# A minibinder against a Beutenbergiaceae FMN reductase

The starting design is a 64-residue helical minibinder that lays its first two helices against an FMN reductase from Beutenbergiaceae. Its poses, and everything said here about binding, come from computation rather than experiment.

Target sequence: MSVVVLSGNPRVGSRTSAVALELARALVAAGVPGGAGDPAGDGEIVAVELADLAGEVLTGGAATTAAREVVAGASLLVVATPVYKGAYTGLLKAFLDTYAEGELGGVPTVALVIAGKDGHLHAGETHLRPVLLEVGAALPAPALALPQRLVGEHAGVLEEWVGRYGALLTASSRAVTSPVAVPA

Starting design: MSFVERIFKALKKIEKELKKGKPKKTKIILKLLIALFKFFKDSDDEEEQEVVKRIKKIYEKYKN

Predicted starting complex, target first:
């Protein structure tokens, strides 16, 4: 199982993706297992860019099918999106709609939103968390909400958030990476 | 359906798409196959190792 970053931005290589990867790396550095078989390795963070799937997500193509399983197999999932229309991107919603209720099976998940208006900073809690819970994600920590104006100067925001919630997310992630042992 | 069973089902759909030979979609799918491989590569479970073998075979066939 691996740490997976899911970016809902309609552009590949967006700052949404970049910030999400930085958060994932900071969580691995704080103790979240990297999933590589090397406990110290941070090169095993998997990125799923929904922009790559925009042409097929509504029709259920093979790349979308593969991406669904990558996301569902995460030991920790970071779902990152710009705030569009006070919530999240339609692309992210279309991808999440491919899951049945509860299908993610309690994958530990962090919601990350980047908002152009401070009045939208609660979109992760108000709008994204309910959708993620419906499809079966577990969200042990509050959403990270980042004002767009702070992108590029956000290291302190990530550090403070990881300092507060990193241990909780590490424990949650380790619980899903431990196989169930059945004594003989 | 177990996670491993879903992966095998997904791999069948993936292989059908790769046979079409579409370069852009092939690139995206191969990246996702690497991600799925990473989930299982160090497992000592026999069924999960069959997933690894199947992914390697598909990847090697279509990587070029």
């Amino acid at each position: 199982m691996s740490v997976v970053v899911l970016s809902g931005n309609p552009r590949v290589g967006s700052r949404t993706s970049a910030v999400a990867l930085e958060l994932a790396r900071a969580l691995v550095a704080a103790g979240v297992p990297g999933g590589a078989g090397d406990p110290a390795g941070d090169g095993e963070i998997v990125a799923v860019e929904l922009a790559d799937l925009a042409g097929e997500v509504l029709t259920g193509g093979a790349a979308t099918t593969a991406a669904r399983e990558v996301v569902a197999g995460a030991s920790l999932l970071v779902v990152a999106t710009p705030v569009y229309k006070g919530a999240y991107t339609g692309l992210l919603k279309a991808f999440l709609d491919t899951y049945a209720e509860g299908e993610l099976g309690g994958v530990p998940t962090v919601a990350l939103v980047i908002a152009g208006k401070d009045g939208h900073l609660h979109a992760g809690e108000t709008h994204l968390r309910p959708v993620l819970l419906e499809v079966g994600a577990a969200l042990p920590a509050p959403a990270l909400a980042l004002p767009q104006r702070l992108v590029g100067e956000h290291a302190g925001v990530l550090e403070e958030w990881v300092g507060r919630y990193g241990a909780l997310l590490t424990a949650s992630s380790r619980a899903v990476t431990s196989p169930v042992a059945v004594p003989a | 359906m177990s996670f491993v069973e879903r992966i095998f089902k997904a791999l069948k759909k993936i292989e059908k798409e790769l046979k079409k030979g579409k370069p852009k979609k092939t690139k995206i799918i191969l990246k996702l196959l690497i991600a799925l491989f990473k989930f299982f590569k160090d497992s000592d479970d026999e069924e999960e190792q069959e997933v690894v073998k199947r992914i390697k075979k598909i990847y090697e066939k279509y990587k070029n």

The center of the site is a target helix carrying Ala62, Ala63, Thr65, Ala66, Ala67, Glu69, Val70 and Gly73. Binder helix 1 runs along its Thr65 and Glu69 side. Binder helix 2 covers the alanines and Val70, and reaches the neighboring strand at target Val46. Each mutant below is compared with the parent sequence, meaning the best design up to that point.

## The face of the target helix

A10V/E17F, both in binder helix 1, ranks far worse. In the parent sequence, Ala10 grazes target Thr65 and Glu69, and Glu17 rests on Ala62. The mutant has no reliable modelled pose, so its contacts can't be read. Added bulk may keep the helices apart, but either change could be responsible.

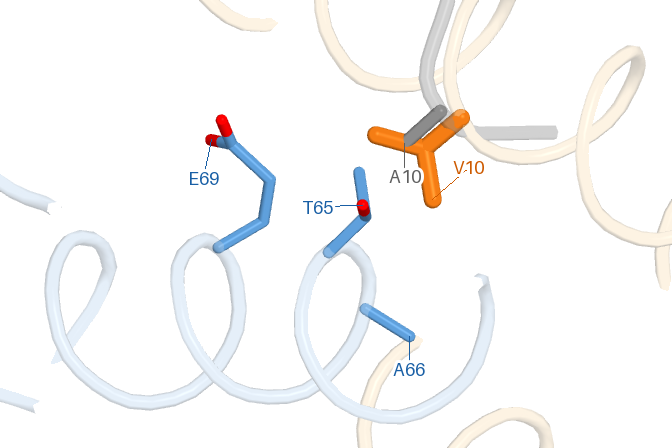
A10V beside target Thr65, Ala66 and Glu69, with the old side chain gray, the new one orange and target residues blue. These views use one predicted model apiece and draw its polar contacts as dashes; the discussion ignores those that don't recur across predictions.

R6K/L32I, one change in each binding helix, is predicted to diminish binding sharply. Binder Leu32 spans target Ala63, Ala66, Ala67 and Val70, whereas Ile32 reaches only Ala66. Lys6 still touches target Glu69 but lacks the arginine's salt bridge. The pose shifts, and binder Ile14, Ile29 and Leu36 lose contacts. Isoleucine branches close to the backbone and may cover this shallow patch poorly.

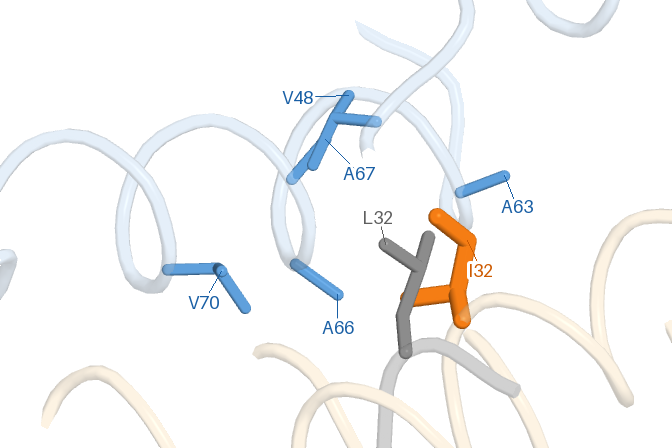
L32I with target Val48, Ala63, Ala66, Ala67 and Val70.

K13L/F39S is predicted to be very harmful. In helix 1, Lys13 hydrogen-bonds to target Thr65 and the Gly60 backbone, which a leucine side chain cannot do. In helix 2, Phe39 covers target Met1, Ser2, Val70 and Gly73, while Ser39 makes just a backbone hydrogen bond to Met1. Both losses plausibly matter.

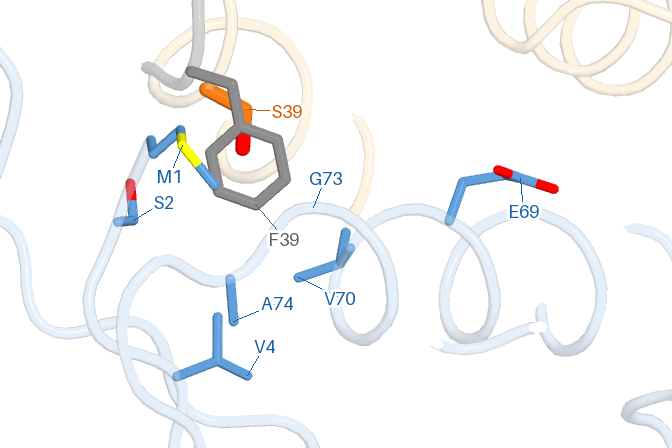
F39S near target Met1, Ser2, Val70 and Gly73.

## Helix 2 and the neighboring strand and loops

With K25Y/L32W, both in helix 2, the design ranks much worse. Tyr25 trades a salt bridge with target Glu56 for contact with Glu56 and Ala63 and a hydrogen bond to the Gly55 backbone. Trp32 gains target Val48 but leaves Ala63. Helix 1's contacts rearrange too. The large rings may fit awkwardly, though the contacts don't clearly explain the drop.

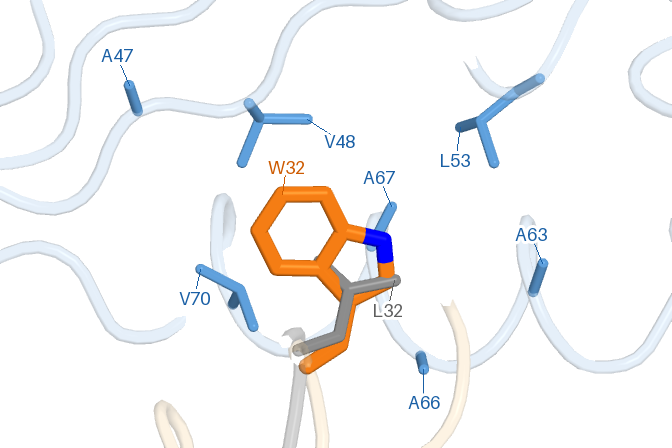
L32W among target Val48, Ala63, Ala66, Ala67 and Val70.

I14L/K38R is predicted to weaken binding. Leu14, in helix 1, adds target Ala62 to its Ala66 contact. Arg38, in helix 2, lies against Val46 instead of forming the lysine's salt bridge with Glu44. Binder Lys31 gains a salt bridge to Asp52, but Lys13 loses its bond to Gly60, and Ile29 and Leu36 lose contacts. Even conservative swaps seem able to unsettle the fit.

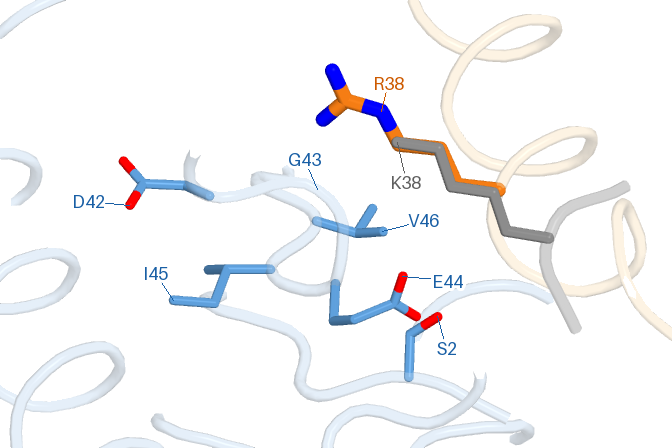
K38R beside target Glu44 and Val46.

## Around Glu69 and the alanine patch

F3R/K25M ranks better and becomes the parent sequence. Near the start of helix 1, Phe3 lay against target Glu69 and Gly73. Arg3 instead forms a salt bridge with Glu69 and hydrogen-bonds to its backbone, a natural match for an acidic residue. Met25 gives up the Glu56 salt bridge and only brushes the target. Arg3 looks like the source of the gain, but it isn't tested alone.

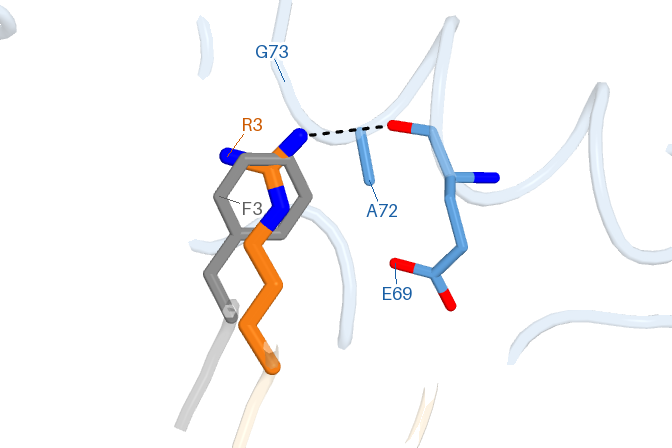
F3R with target Glu69, Ala72 and Gly73.

R6K/L32Y is predicted to boost binding, and both changes are carried forward. Lys6 pairs with target Glu103, where Arg6 paired with Glu69. Tyr32 keeps Ala66 and Ala67 and adds Val48 and Val70, linking the target's helix and strand, while binder Lys31 gains a hydrogen bond to the Ala47 backbone. Since R6K also appeared with Ile32, the contrast suggests that position 32 matters, although the parent sequences differ. Tyrosine may offer reach without tryptophan's bulk.

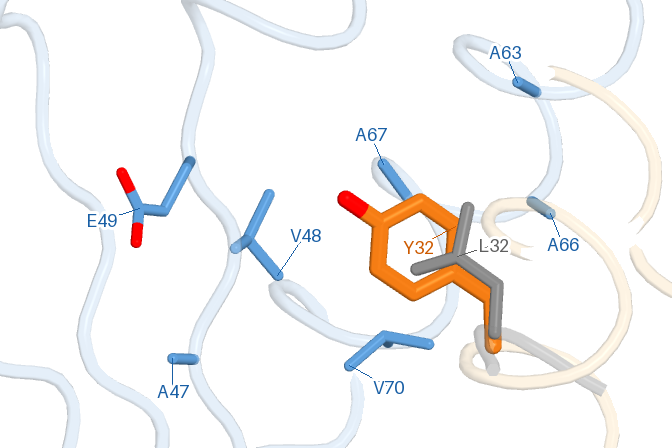
L32Y between target Val48 and the helix bearing Ala66, Ala67 and Val70.

For R3E/I14L, both in helix 1, predicted binding weakens greatly. Glu3 loses the arginine's hydrogen bond and puts a negative charge close to target Glu69. Leu14 adds Ala66 to its Ala62 contact. Repulsion is the obvious suspect, but Leu14 has now appeared in two poorer mutants and may share the blame.

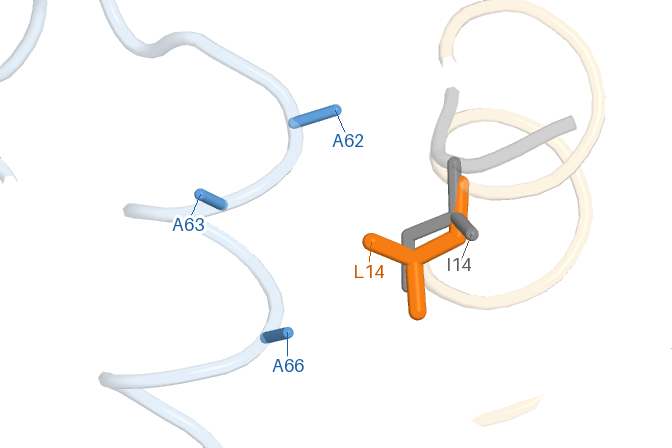
I14L facing target Ala62, Ala63 and Ala66.

I14V/I29L is predicted to strengthen binding, so it takes over as the parent sequence. The smaller Val14 only skims target Ala62 and Ala66. Across from it in helix 2, Leu29 covers Ala62 as well as Ala63, and binder Met25 and Tyr32 both settle onto Ala63. Trimming position 14 may let helix 2 sit more snugly.

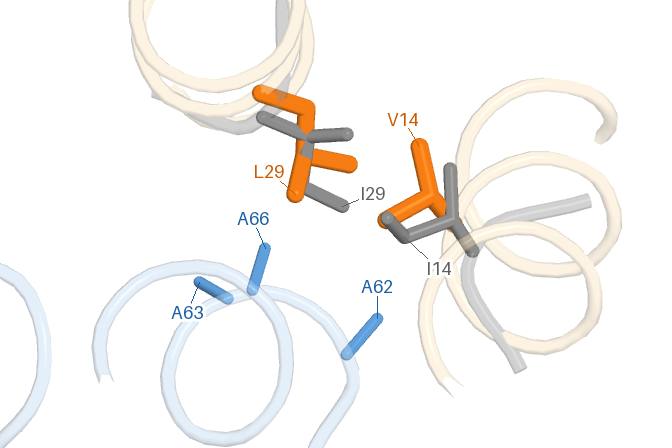
I14V and I29L around target Ala62, Ala63 and Ala66.

## The two ends of the target helix

I7Y/F39H ranks worse. In helix 1, Tyr7 touches target Glu69 just as Ile7 does. His39 keeps Met1 and Gly73 and hydrogen-bonds to the Gly73 backbone, but loses Ser2 and Val70. Binder Lys6 also switches from Glu103 to Glu69, and Arg3 loses its backbone hydrogen bond. The new polar contact may be a poor trade for nonpolar coverage of Val70.

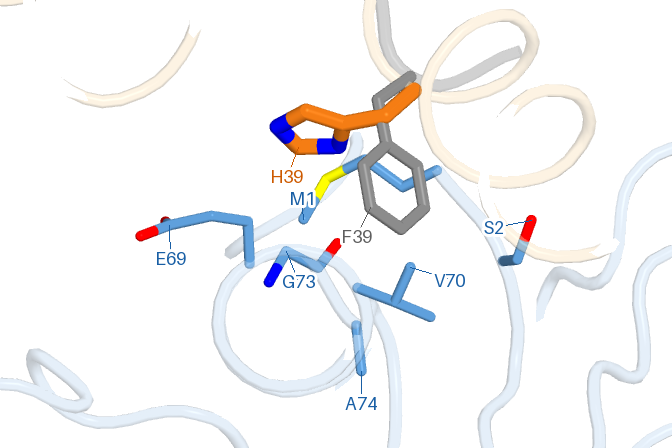
F39H near target Met1, Ser2, Val70 and Gly73.

K6E/K13R, both in helix 1, is predicted to be strongly harmful. Glu6 forfeits the salt bridge to target Glu103 and sits near the like-charged Glu69. Arg13 preserves the lysine's contacts and adds a hydrogen bond to Thr65, while binder Phe39 loses Met1. The charge reversal is the likelier cause, echoing Glu3.

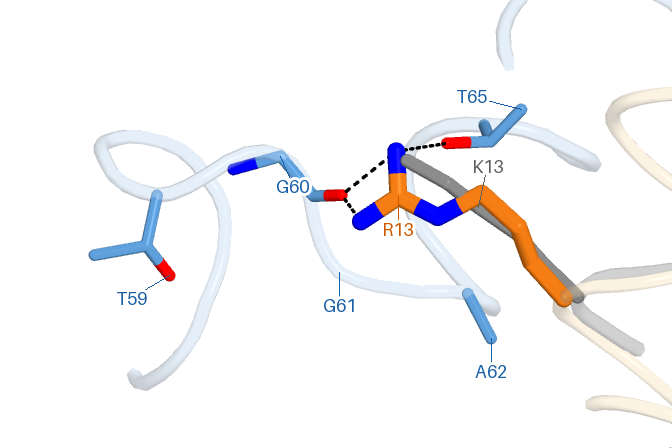
K13R beside target Gly60, Ala62 and Thr65.

V14M/F39L is predicted to diminish binding. Met14 presses on target Ala66, while Leu39 holds Val70 and Gly73 but no longer reaches Met1 or Ser2. Binder Met25 loses Ala63, Tyr32 loses Val70, and Lys31 swaps its Ala47 hydrogen bond for a salt bridge to Asp52. This would fit a longer residue 14 nudging helix 2 aside, though the smaller residue 39 may contribute.

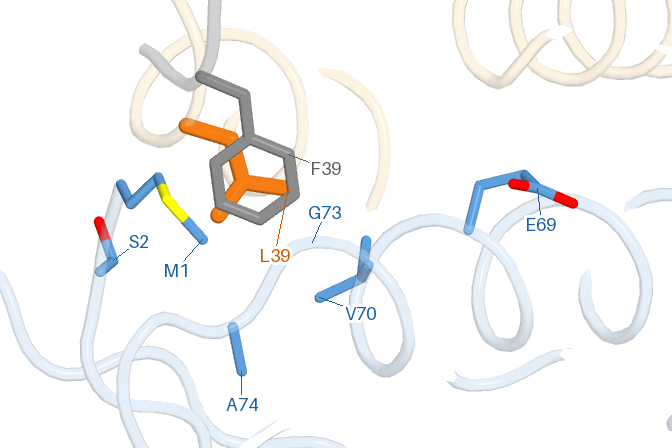
F39L with target Met1, Ser2, Val70 and Gly73.

## Helix 2 and beyond

I34R/K56M is predicted to be harmless but no help, so the parent sequence stays. Position 34 in helix 2 and position 56 in helix 3 make no lasting contact with the target before or after, which probably explains the indifference.

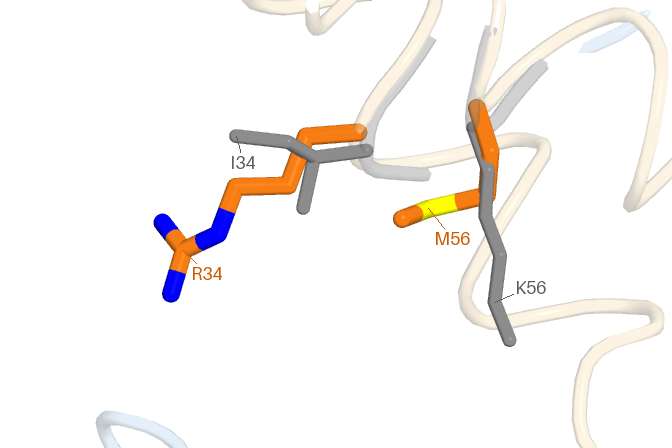
I34R and K56M, with no target residue close enough to be drawn.

L36F/F39M, both in helix 2, ranks about the same and is not kept. Phe36 adds target Ala66 to the leucine's Glu69 and Val70 contacts. Met39, like Leu39, holds Val70 and Gly73 but gives up Met1 and Ser2, although binder Lys38 gains a backbone hydrogen bond to Met1. Gains and losses may cancel, so a ring at 39 doesn't appear essential in this setting.

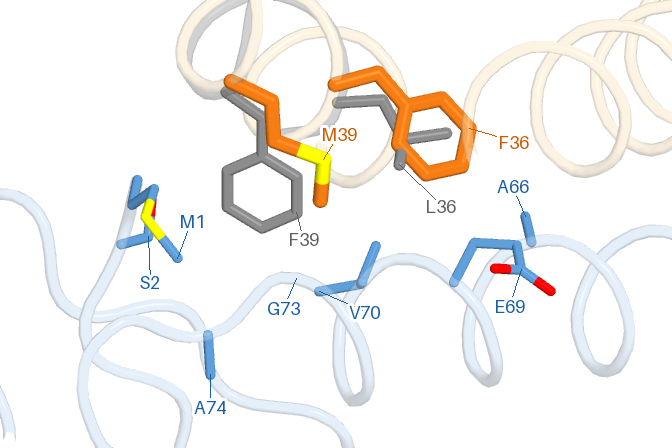
L36F and F39M near target Met1, Ala66, Glu69, Val70 and Gly73.

L29M/K41F leaves predicted binding essentially unchanged and is also set aside. Met29 covers target Ala62 and Ala63 as leucine does, and loop position 41 stays clear of the target. Binder Val14 gains Ala62, while Met25 and Tyr32 lose Ala63 and Lys38 loses its Glu44 salt bridge, apparently at little net cost.

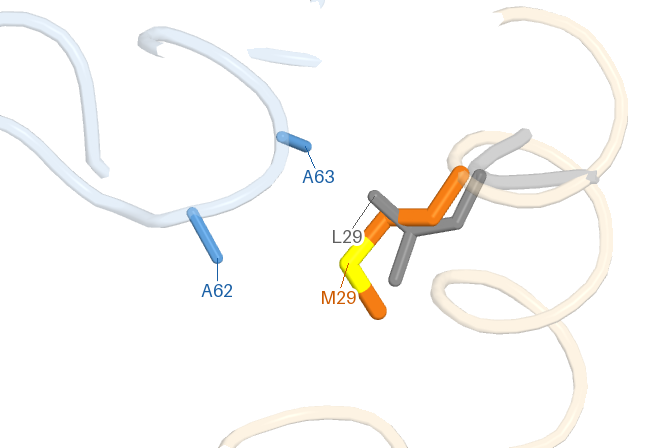
L29M against target Ala62 and Ala63.

## What this target wants

The best design overall is F3R/R6K/I14V/K25M/I29L/L32Y. It ranks far better than the start, and its interface is modelled with confidence.

Final design: MSRVEKIFKALKKVEKELKKGKPKMTKILLKYLIALFKFFKDSDDEEEQEVVKRIKKIYEKYKN

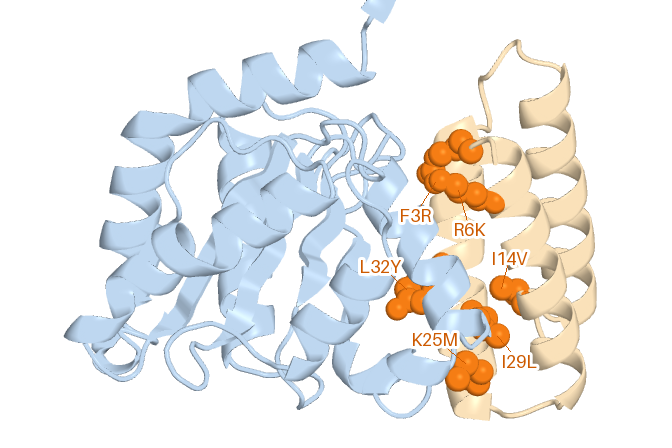
The final complex, with the target pale blue, the binder pale orange and the side chains that differ from the start as orange spheres.

Changes were always made in pairs, so preferences at single positions are inferences. In the center, the predictions favor nonpolar coverage of the target's alanines and valines. That means leucine or methionine at binder position 29, tyrosine at 32 reaching from Ala63 to Val48 and Val70, and leucine at 36 with phenylalanine at 39 around Val70. Phe36 with Met39 serves about equally well. Where helix 1 faces the target helix, they favor small residues, Ala10 and Val14.

Around that center, they favor positive side chains: Arg3 for target Glu69, Lys6 for Glu103, and Lys13 to hydrogen-bond with the Gly60 backbone. Lys38 pairs with Glu44, though that bridge seems dispensable.

The predictions argue most clearly against acidic residues at binder positions 3 and 6. They also disfavor the mutants with leucine or methionine at 14, isoleucine or tryptophan at 32, serine, histidine or leucine at 39, or added bulk at 10 and 17 together.